The target was the nucleoside diphosphate kinase regulator from Planctomycetota: MAAKKIQVTQVDHERLTRLIDSTRNVSTQDQAFLDKLRTELVRARIISSKRVKPDVVTMNSTIKLRDLDNGELHEYQLVYPQDADPENNKLSILAPVGTALLGFSVGDTVEWPVPAGLRHLKIEEIIYQPESAGDYTL

The starting nanobody, numbered sequentially along its chain, was: QVQLQESGGGLVQPGGSLRLSCAASGSKHPFPIMGWYRQPPGKQREWVATITSGGSPEYADSVKGRFAISRDNAKNTVYLQMNDLKPEDTAVYYCNAMSPSINSWGQGTQVTVSS

Predicted complex (target, then binder):
Amino acid sequence: MAAKKIQVTQVDHERLTRLIDSTRNVSTQDQAFLDKLRTELVRARIISSKRVKPDVVTMNSTIKLRDLDNGELHEYQLVYPQDADPENNKLSILAPVGTALLGFSVGDTVEWPVPAGLRHLKIEEIIYQPESAGDYTL
Amino acid sequence: QVQLQESGGGLVQPGGSLRLSCAASGSKHPFPIMGWYRQPPGKQREWVATITSGGSPEYADSVKGRFAISRDNAKNTVYLQMNDLKPEDTAVYYCNAMSPSINSWGQGTQVTVSS
């Protein structure tokens, strides 16, 4: 069905737009992720950093994702590509699930396509949201 | 960095068996999905089997009933038991590990099935 409109802070929207506009000469797979992100940003609800609710996933937020198919809980930080660190679960906005997390809220479910089908990841908790912590410079 | 190392490939006659192993290093956590793909000569890489960290396996139709995937989360290792091997199973077999943040591949191990 029609996807929920994401909520994006003005700052994140501007930075992500610059990222998309400046990212060229990438693989076909990476281009698909960029196109998906561009589409979501065009239709996004833009809000100020001081007005975003604490249960919304913003850039640099640390979240707990629950895999609803097996009940496992894992912690990830949603980051810009230059800060990606898969060994420490710093998930790039351009990684397979990254574009599906931005702007969604605690309680929402996102899809992770894998070879055997779709897995469903619930946003269980936001451990750290920069805006809620007053970190407007990240 | 996450690194995947396959072992256990080789030459085997039709009807024979091999067991592949793949150890992952450089990750603090068991990968949610580990699996095996293969690239037959002159063809594109194709999915063979995956297994979740909870132990739920899935197989491509071409290998069901002959191959068995398993894993040891404490060792961060995935295995592929290949039985009743056929010439069409000849390929380079690649280990794969997936999470929401990463899709990592090993360098591959050759399996050759010929008389």
């Amino acid at each position: 069905m029609a996807a929920k409109k994401i909520q994006v802070t003005q700052v994140d929207h501007e930075r992500l737009t610059r990222l998309i506009d400046s990212t060229r000469n990438v693989s076909t797979q990476d281009q698909a992720f960029l196109d998906k992100l561009r589409t979501e940003l065009v239709r996004a609800r833009i809000i100020s950093s001081k007005r975003v609710k604490p249960d919304v996933v913003t850039m640099n937020s640390t979240i707990k994702l629950r895999d609803l198919d097996n009940g496992e809980l894992h912690e990830y930080q949603l980051v810009y590509p230059q800060d990606a660190d898969p060994e420490n679960n710093k998930l790039s906005i351009l990684a397979p699930v990254g574009t599906a997390l931005l702007g969604f809220s605690v309680g929402d479910t996102v899809e992770w396509p894998v070879p055997a089908g779709l897995r469903h990841l619930k946003i269980e908790e936001i451990i750290y949201q920069p805006e809620s912590a007053g970190d407007y410079t990240l | 960095q996450v690194q995947l190392q396959e072992s256990g490939g080789g030459l085997v006659q039709p009807g024979g068996s091999l067991r592949l192993s793949c150890a992952a290093s450089g990750s603090k956590h068991p990968f949610p999905i580990m699996g095996w793909y293969r690239q037959p000569p002159g063809k594109q890489r194709e999915w063979v089997a995956t297994i979740t960290s909870g132990g739920s396996p899935e197989y491509a139709d071409s290998v069901k009933g002959r191959f068995a995937i398993s894993r040891d989360n404490a060792k961060n290792t995935v295995y592929l038991q290949m039985n009743d091997l056929k010439p069409e199973d000849t390929a380079v077999y690649y280990c794969n590990a997936m999470s929401p943040s990463i899709n990592s591949w090993g360098q591959g191990t050759q399996v050759t099935v010929s008389s």

All structures and outcomes here came from computed predictions rather than measurements.

## M98E/I102T

We began in CDR3 with M98E/I102T. Binder M98 lay against target W112, V114 and P115, and binder I102 against target P86. The modelled interface was essentially unchanged, so the starting design remained the parent. Both new side chains kept the old partners, though opposing effects could have cancelled.

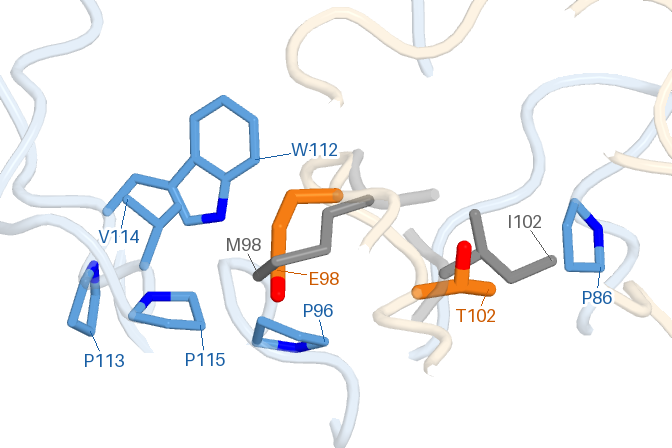
M98E/I102T, with old side chains gray, new ones orange, and target residues including P86, W112 and P115 blue. Here and below, any dashes link polar atoms that lie close in one sampled model; the text follows the consensus of the predictions, so the two can differ.

## G26K/P30Q/M98E

Here M98E came with two CDR1 replacements. Binder G26 had grazed target E87, while P30 had no lasting partner. The modelled interface improved, and this variant became the parent. E98 retained methionine's contacts, and binder S27, K28 and H29 gained hydrogen bonds to target E87 or P86. A better seated CDR1 may explain the gain, but no single replacement could be credited.

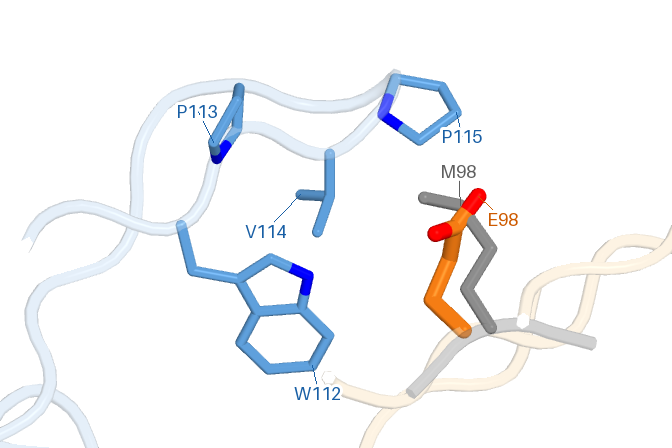
M98E beside target W112, P113, V114 and P115.

## E98M/I102T

E98M/I102T restored methionine against target W112, V114 and P115 and put threonine against target P86. The modelled interface deteriorated. Both positions held their partners, but binder H29 lost target P86 and E87, and binder P32 lost target H74, suggesting an indirect cost in CDR1.

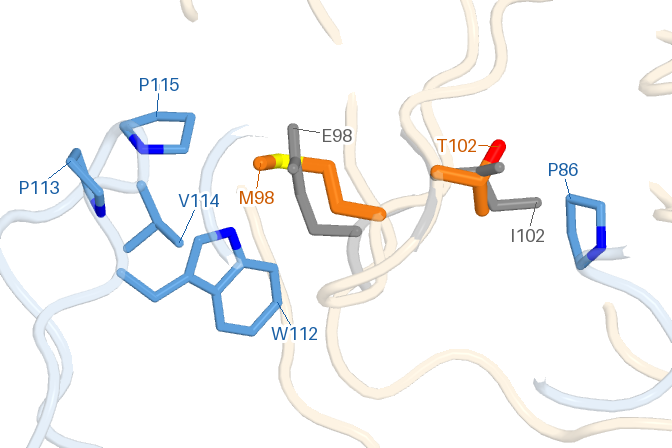
E98M/I102T near target P86, W112, V114 and P115.

## N96W

At the base of CDR3, binder N96 only brushed target P115 before its replacement by tryptophan. The modelled interface deteriorated sharply, and the nanobody could not be placed reliably. Perhaps the large ring had no room there.

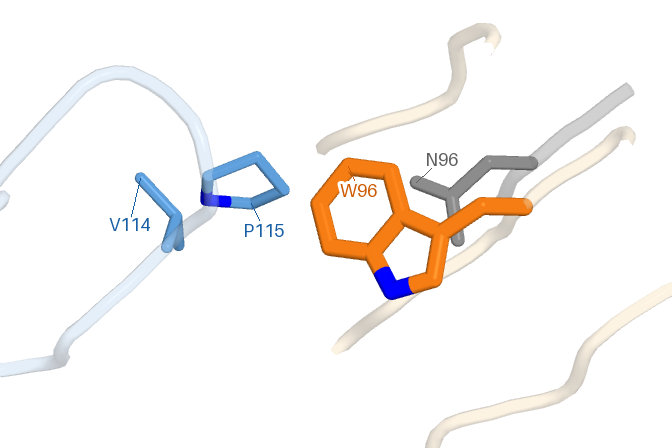
N96W beside target V114 and P115.

## I102T

Now I102T came alone, changing the CDR3 side chain that rested on target P86. Once modelled, it was expected to hurt. Threonine still reached P86, but binder H29 again lost its hydrogen bonds to that target loop. Isoleucine, larger and nonpolar, probably suited the proline ring better.

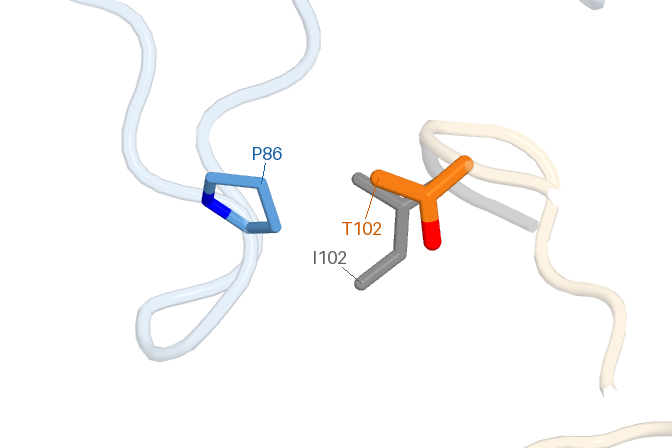
I102T beside target P86.

## K28I

In CDR1, K28I replaced a lysine whose backbone hydrogen-bonded to target E87. The modelled interface improved, giving us a new parent. I28 itself had no stable partner, and neighboring hydrogen bonds disappeared, but binder K26 and Q30 settled against target E87. The branched side chain may have favored a different loop shape.

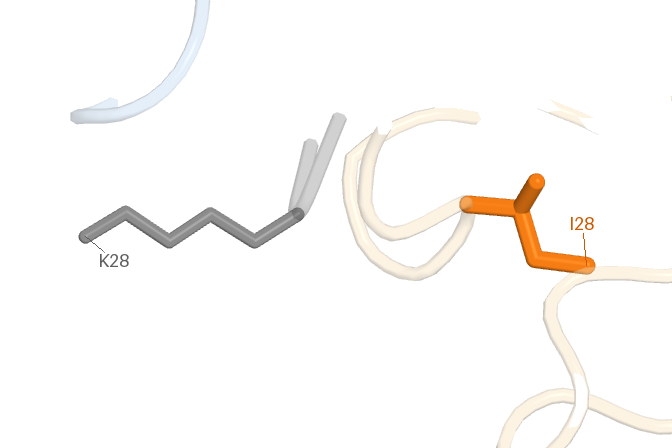
K28I, with the old binder laid onto the new pose and no target residue near enough to draw.

## E98L/P100L

Two leucines entered CDR3 with E98L/P100L. Binder E98 had touched target W112, V114 and P115, and binder P100 had nestled against target Y76, V97 and W112. The result was a large deterioration of the modelled interface. L100 reached additional target residues, L91 and L121, while L98 kept only W112. That extra packing may not have repaid the loss of contacts at 98 and of proline's rigidity.

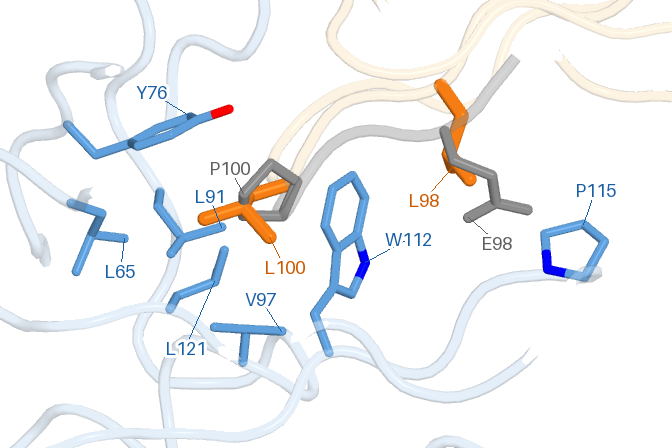
E98L/P100L among target Y76, L91, V97, W112, P115 and L121.

## H29S

H29S shortened a CDR1 residue that by now only skimmed target E87. It made no appreciable difference to the modelled interface, and the parent stayed. Serine found no regular partner, so the histidine ring was probably contributing little.

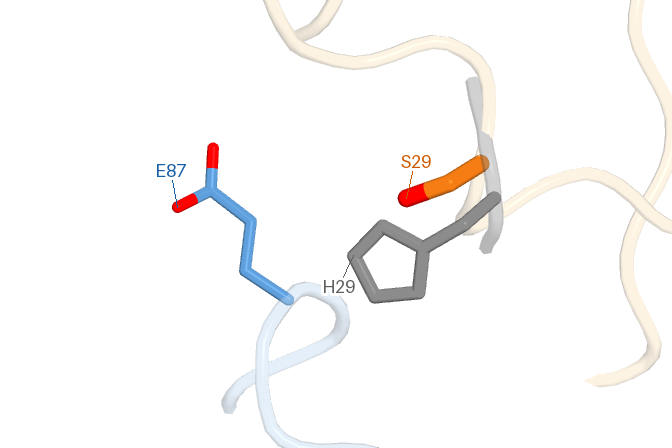
H29S near target E87.

## E98F

E98F put an aromatic ring where CDR3's glutamate met target W112, V114 and P115. On the resulting prediction, it was expected to hurt badly. No dependable binding pose emerged. Although this patch was largely nonpolar, it may have needed a slender, flexible side chain.

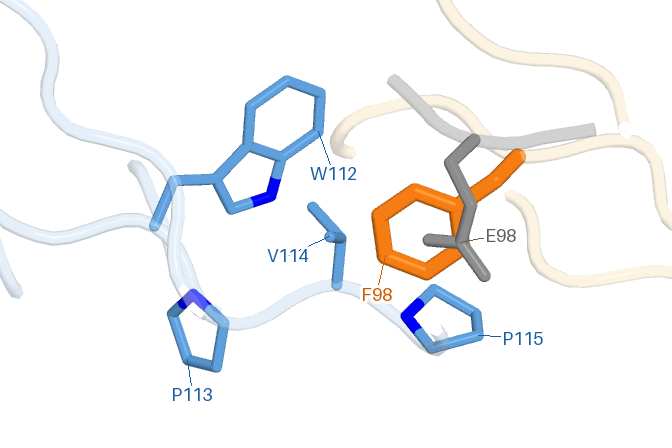
E98F beside target W112, P113, V114 and P115.

## S53R/G54L/P100L

This variant joined P100L, facing target Y76, V97 and W112, with two CDR2 replacements. Binder S53 and the backbone of G54 had both hydrogen-bonded to target E72. The modelled interface deteriorated severely, leaving no trustworthy pose. Bulky residues may have disrupted the CDR2 turn, though their effect could not be separated from that of losing the proline.

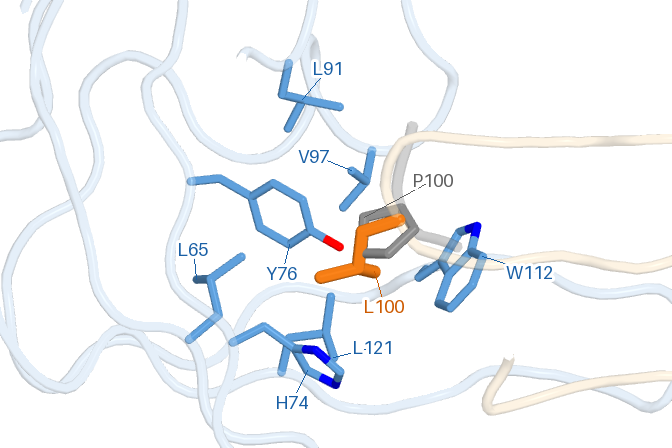
P100L among target Y76, L91, V97, W112 and L121.

## E98Y/P100V

E98Y/P100V changed both CDR3 residues that lay against target W112. Here the modelled interface deteriorated greatly. V100 kept proline's partners, and Y98 hydrogen-bonded to target W112 and the backbone of P113, but both Y98 and binder Y37 lost target P115. As with phenylalanine, a ring at 98 seemed a poor fit, even with new hydrogen bonds.

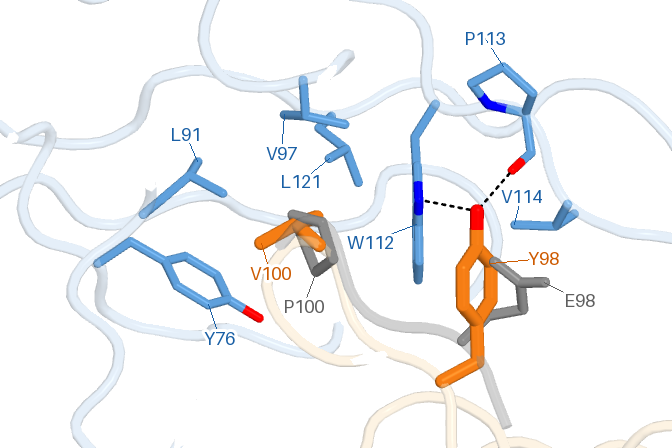
E98Y/P100V near target Y76, V97, W112, P113 and V114.

## P32H/T52K/G54N

Before these replacements, P32 in CDR1 touched target H74 and W112. In CDR2, T52 touched target N70, and both T52 and G54 hydrogen-bonded to target E72. With all three changed, the modelled interface deteriorated. H32 gained a hydrogen bond to target Y76, and K52 a salt bridge to target D69. However, both bonds to E72 vanished and the lysine sat near positively charged target R119, which plausibly outweighed the gains.

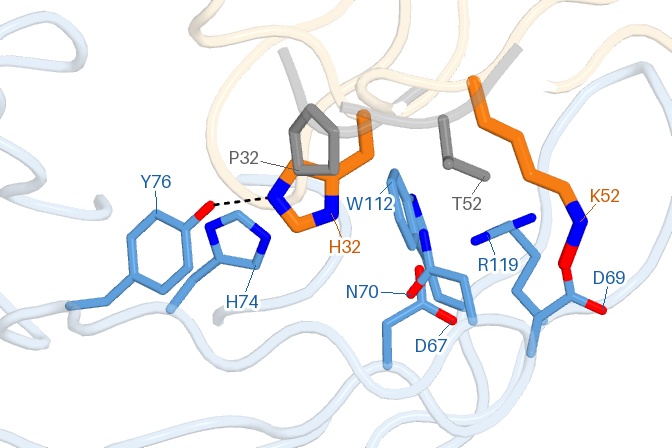
P32H/T52K near target D69, N70, H74, Y76, W112 and R119.

## T52S/E58S

T52S/E58S placed two serines in CDR2. T52 had contacted target N70 and E72, whereas binder E58 had no persistent partner. The prediction came back with this pair expected to help, and it was carried forward. S52 kept the hydrogen bond to E72 without touching N70, and S58 remained free. The contacts did not explain the gain.

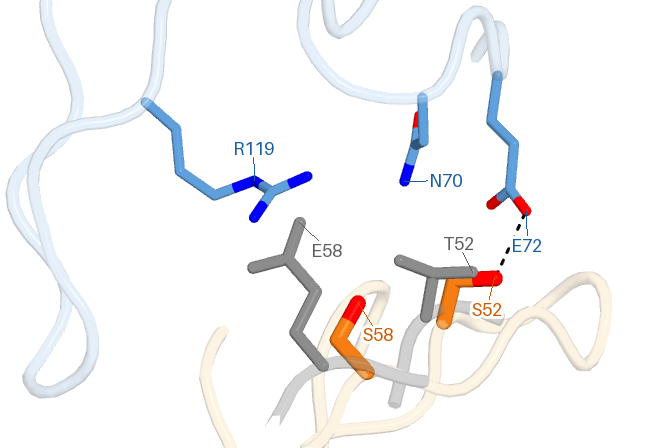
T52S/E58S near target N70, E72 and R119.

## T50S/S52K/S56D

These three replacements also fell in CDR2, where T50 lightly touched target A116, S52 hydrogen-bonded to target E72, and S56 had no consistent contact. A steep deterioration of the modelled interface followed, with no reliable placement of the binder. Lysine at 52 was again a suspect, but it was never tested alone.

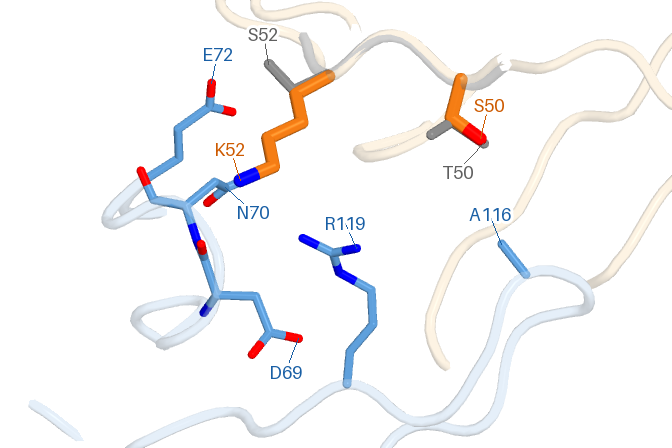
T50S/S52K laid onto the parent's pose, near target D69, N70, E72, A116 and R119.

## I33L/S99G/I102M

This variant altered I33 in CDR1, which leaned on target W112 and R119, and S99 and I102 in CDR3, which respectively grazed target W112 and rested on target P86. The modelled interface deteriorated. All three kept their partners and L33 added target V114, but binder P100 lost W112. Glycine may have loosened the loop beside that proline.

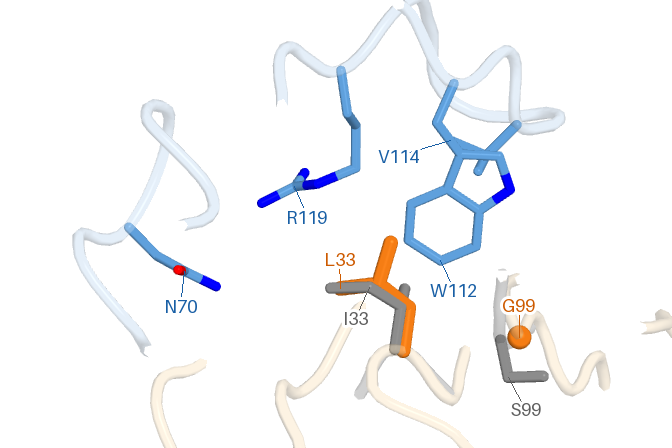
I33L/S99G near target N70, W112, V114 and R119.

## P32A/T50I/S101Y

P32A/T50I/S101Y changed one residue in each CDR. The old residues had met target H74 and W112, A116 (faintly), and P86, respectively. As modelled, the combination was expected to hurt a great deal. Y101 spread over target Y76, P86, N89 and L91, and I50 pressed against A116, but A32 lost H74 and binder I102 lost P86. The tyrosine may have displaced its neighbor.

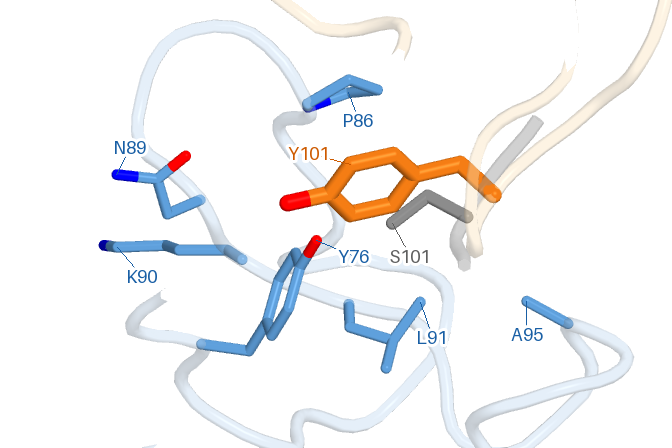
S101Y among target Y76, P86, N89 and L91.

## The final design and what the predictions favored

The best design carried G26K/K28I/P30Q/T52S/E58S/M98E, and its confidently modelled interface was greatly improved over the start: QVQLQESGGGLVQPGGSLRLSCAASKSIHQFPIMGWYRQPPGKQREWVATISSGGSPSYADSVKGRFAISRDNAKNTVYLQMNDLKPEDTAVYYCNAESPSINSWGQGTQVTVSS

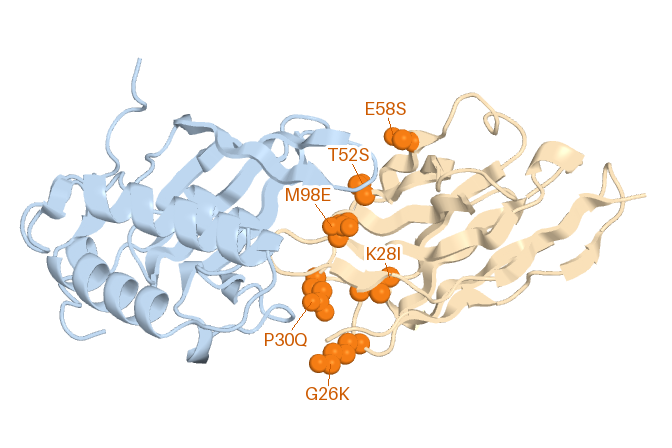
The final complex, with the target pale blue, the binder pale orange, and side chains that differ from the start as orange spheres.

The predictions favored a binder that covered the target's nonpolar surface around W112 and P115. Binder P32, I33, E98 and P100 surrounded W112, while framework Y37, W47 and W105 covered target P115 and A116 between them. Position 98 suited a flexible side chain such as glutamate or methionine. Position 102 preferred isoleucine to threonine against target P86, and proline looked best at 100, although it was never replaced alone.

At the polar edge, the predictions favored small CDR2 residues, S52, S53 and G54, all hydrogen-bonded to target E72. In CDR1, they preferred isoleucine to lysine at 28, apparently through its effect on the loop.

They argued against tryptophan at 96 and aromatic rings at 98 and, less certainly, against lysine at 52 and bulk at 53, 54 or 101. Several variants gained contacts and still fared worse, so preserving the existing fit appeared to matter more than reaching additional target residues.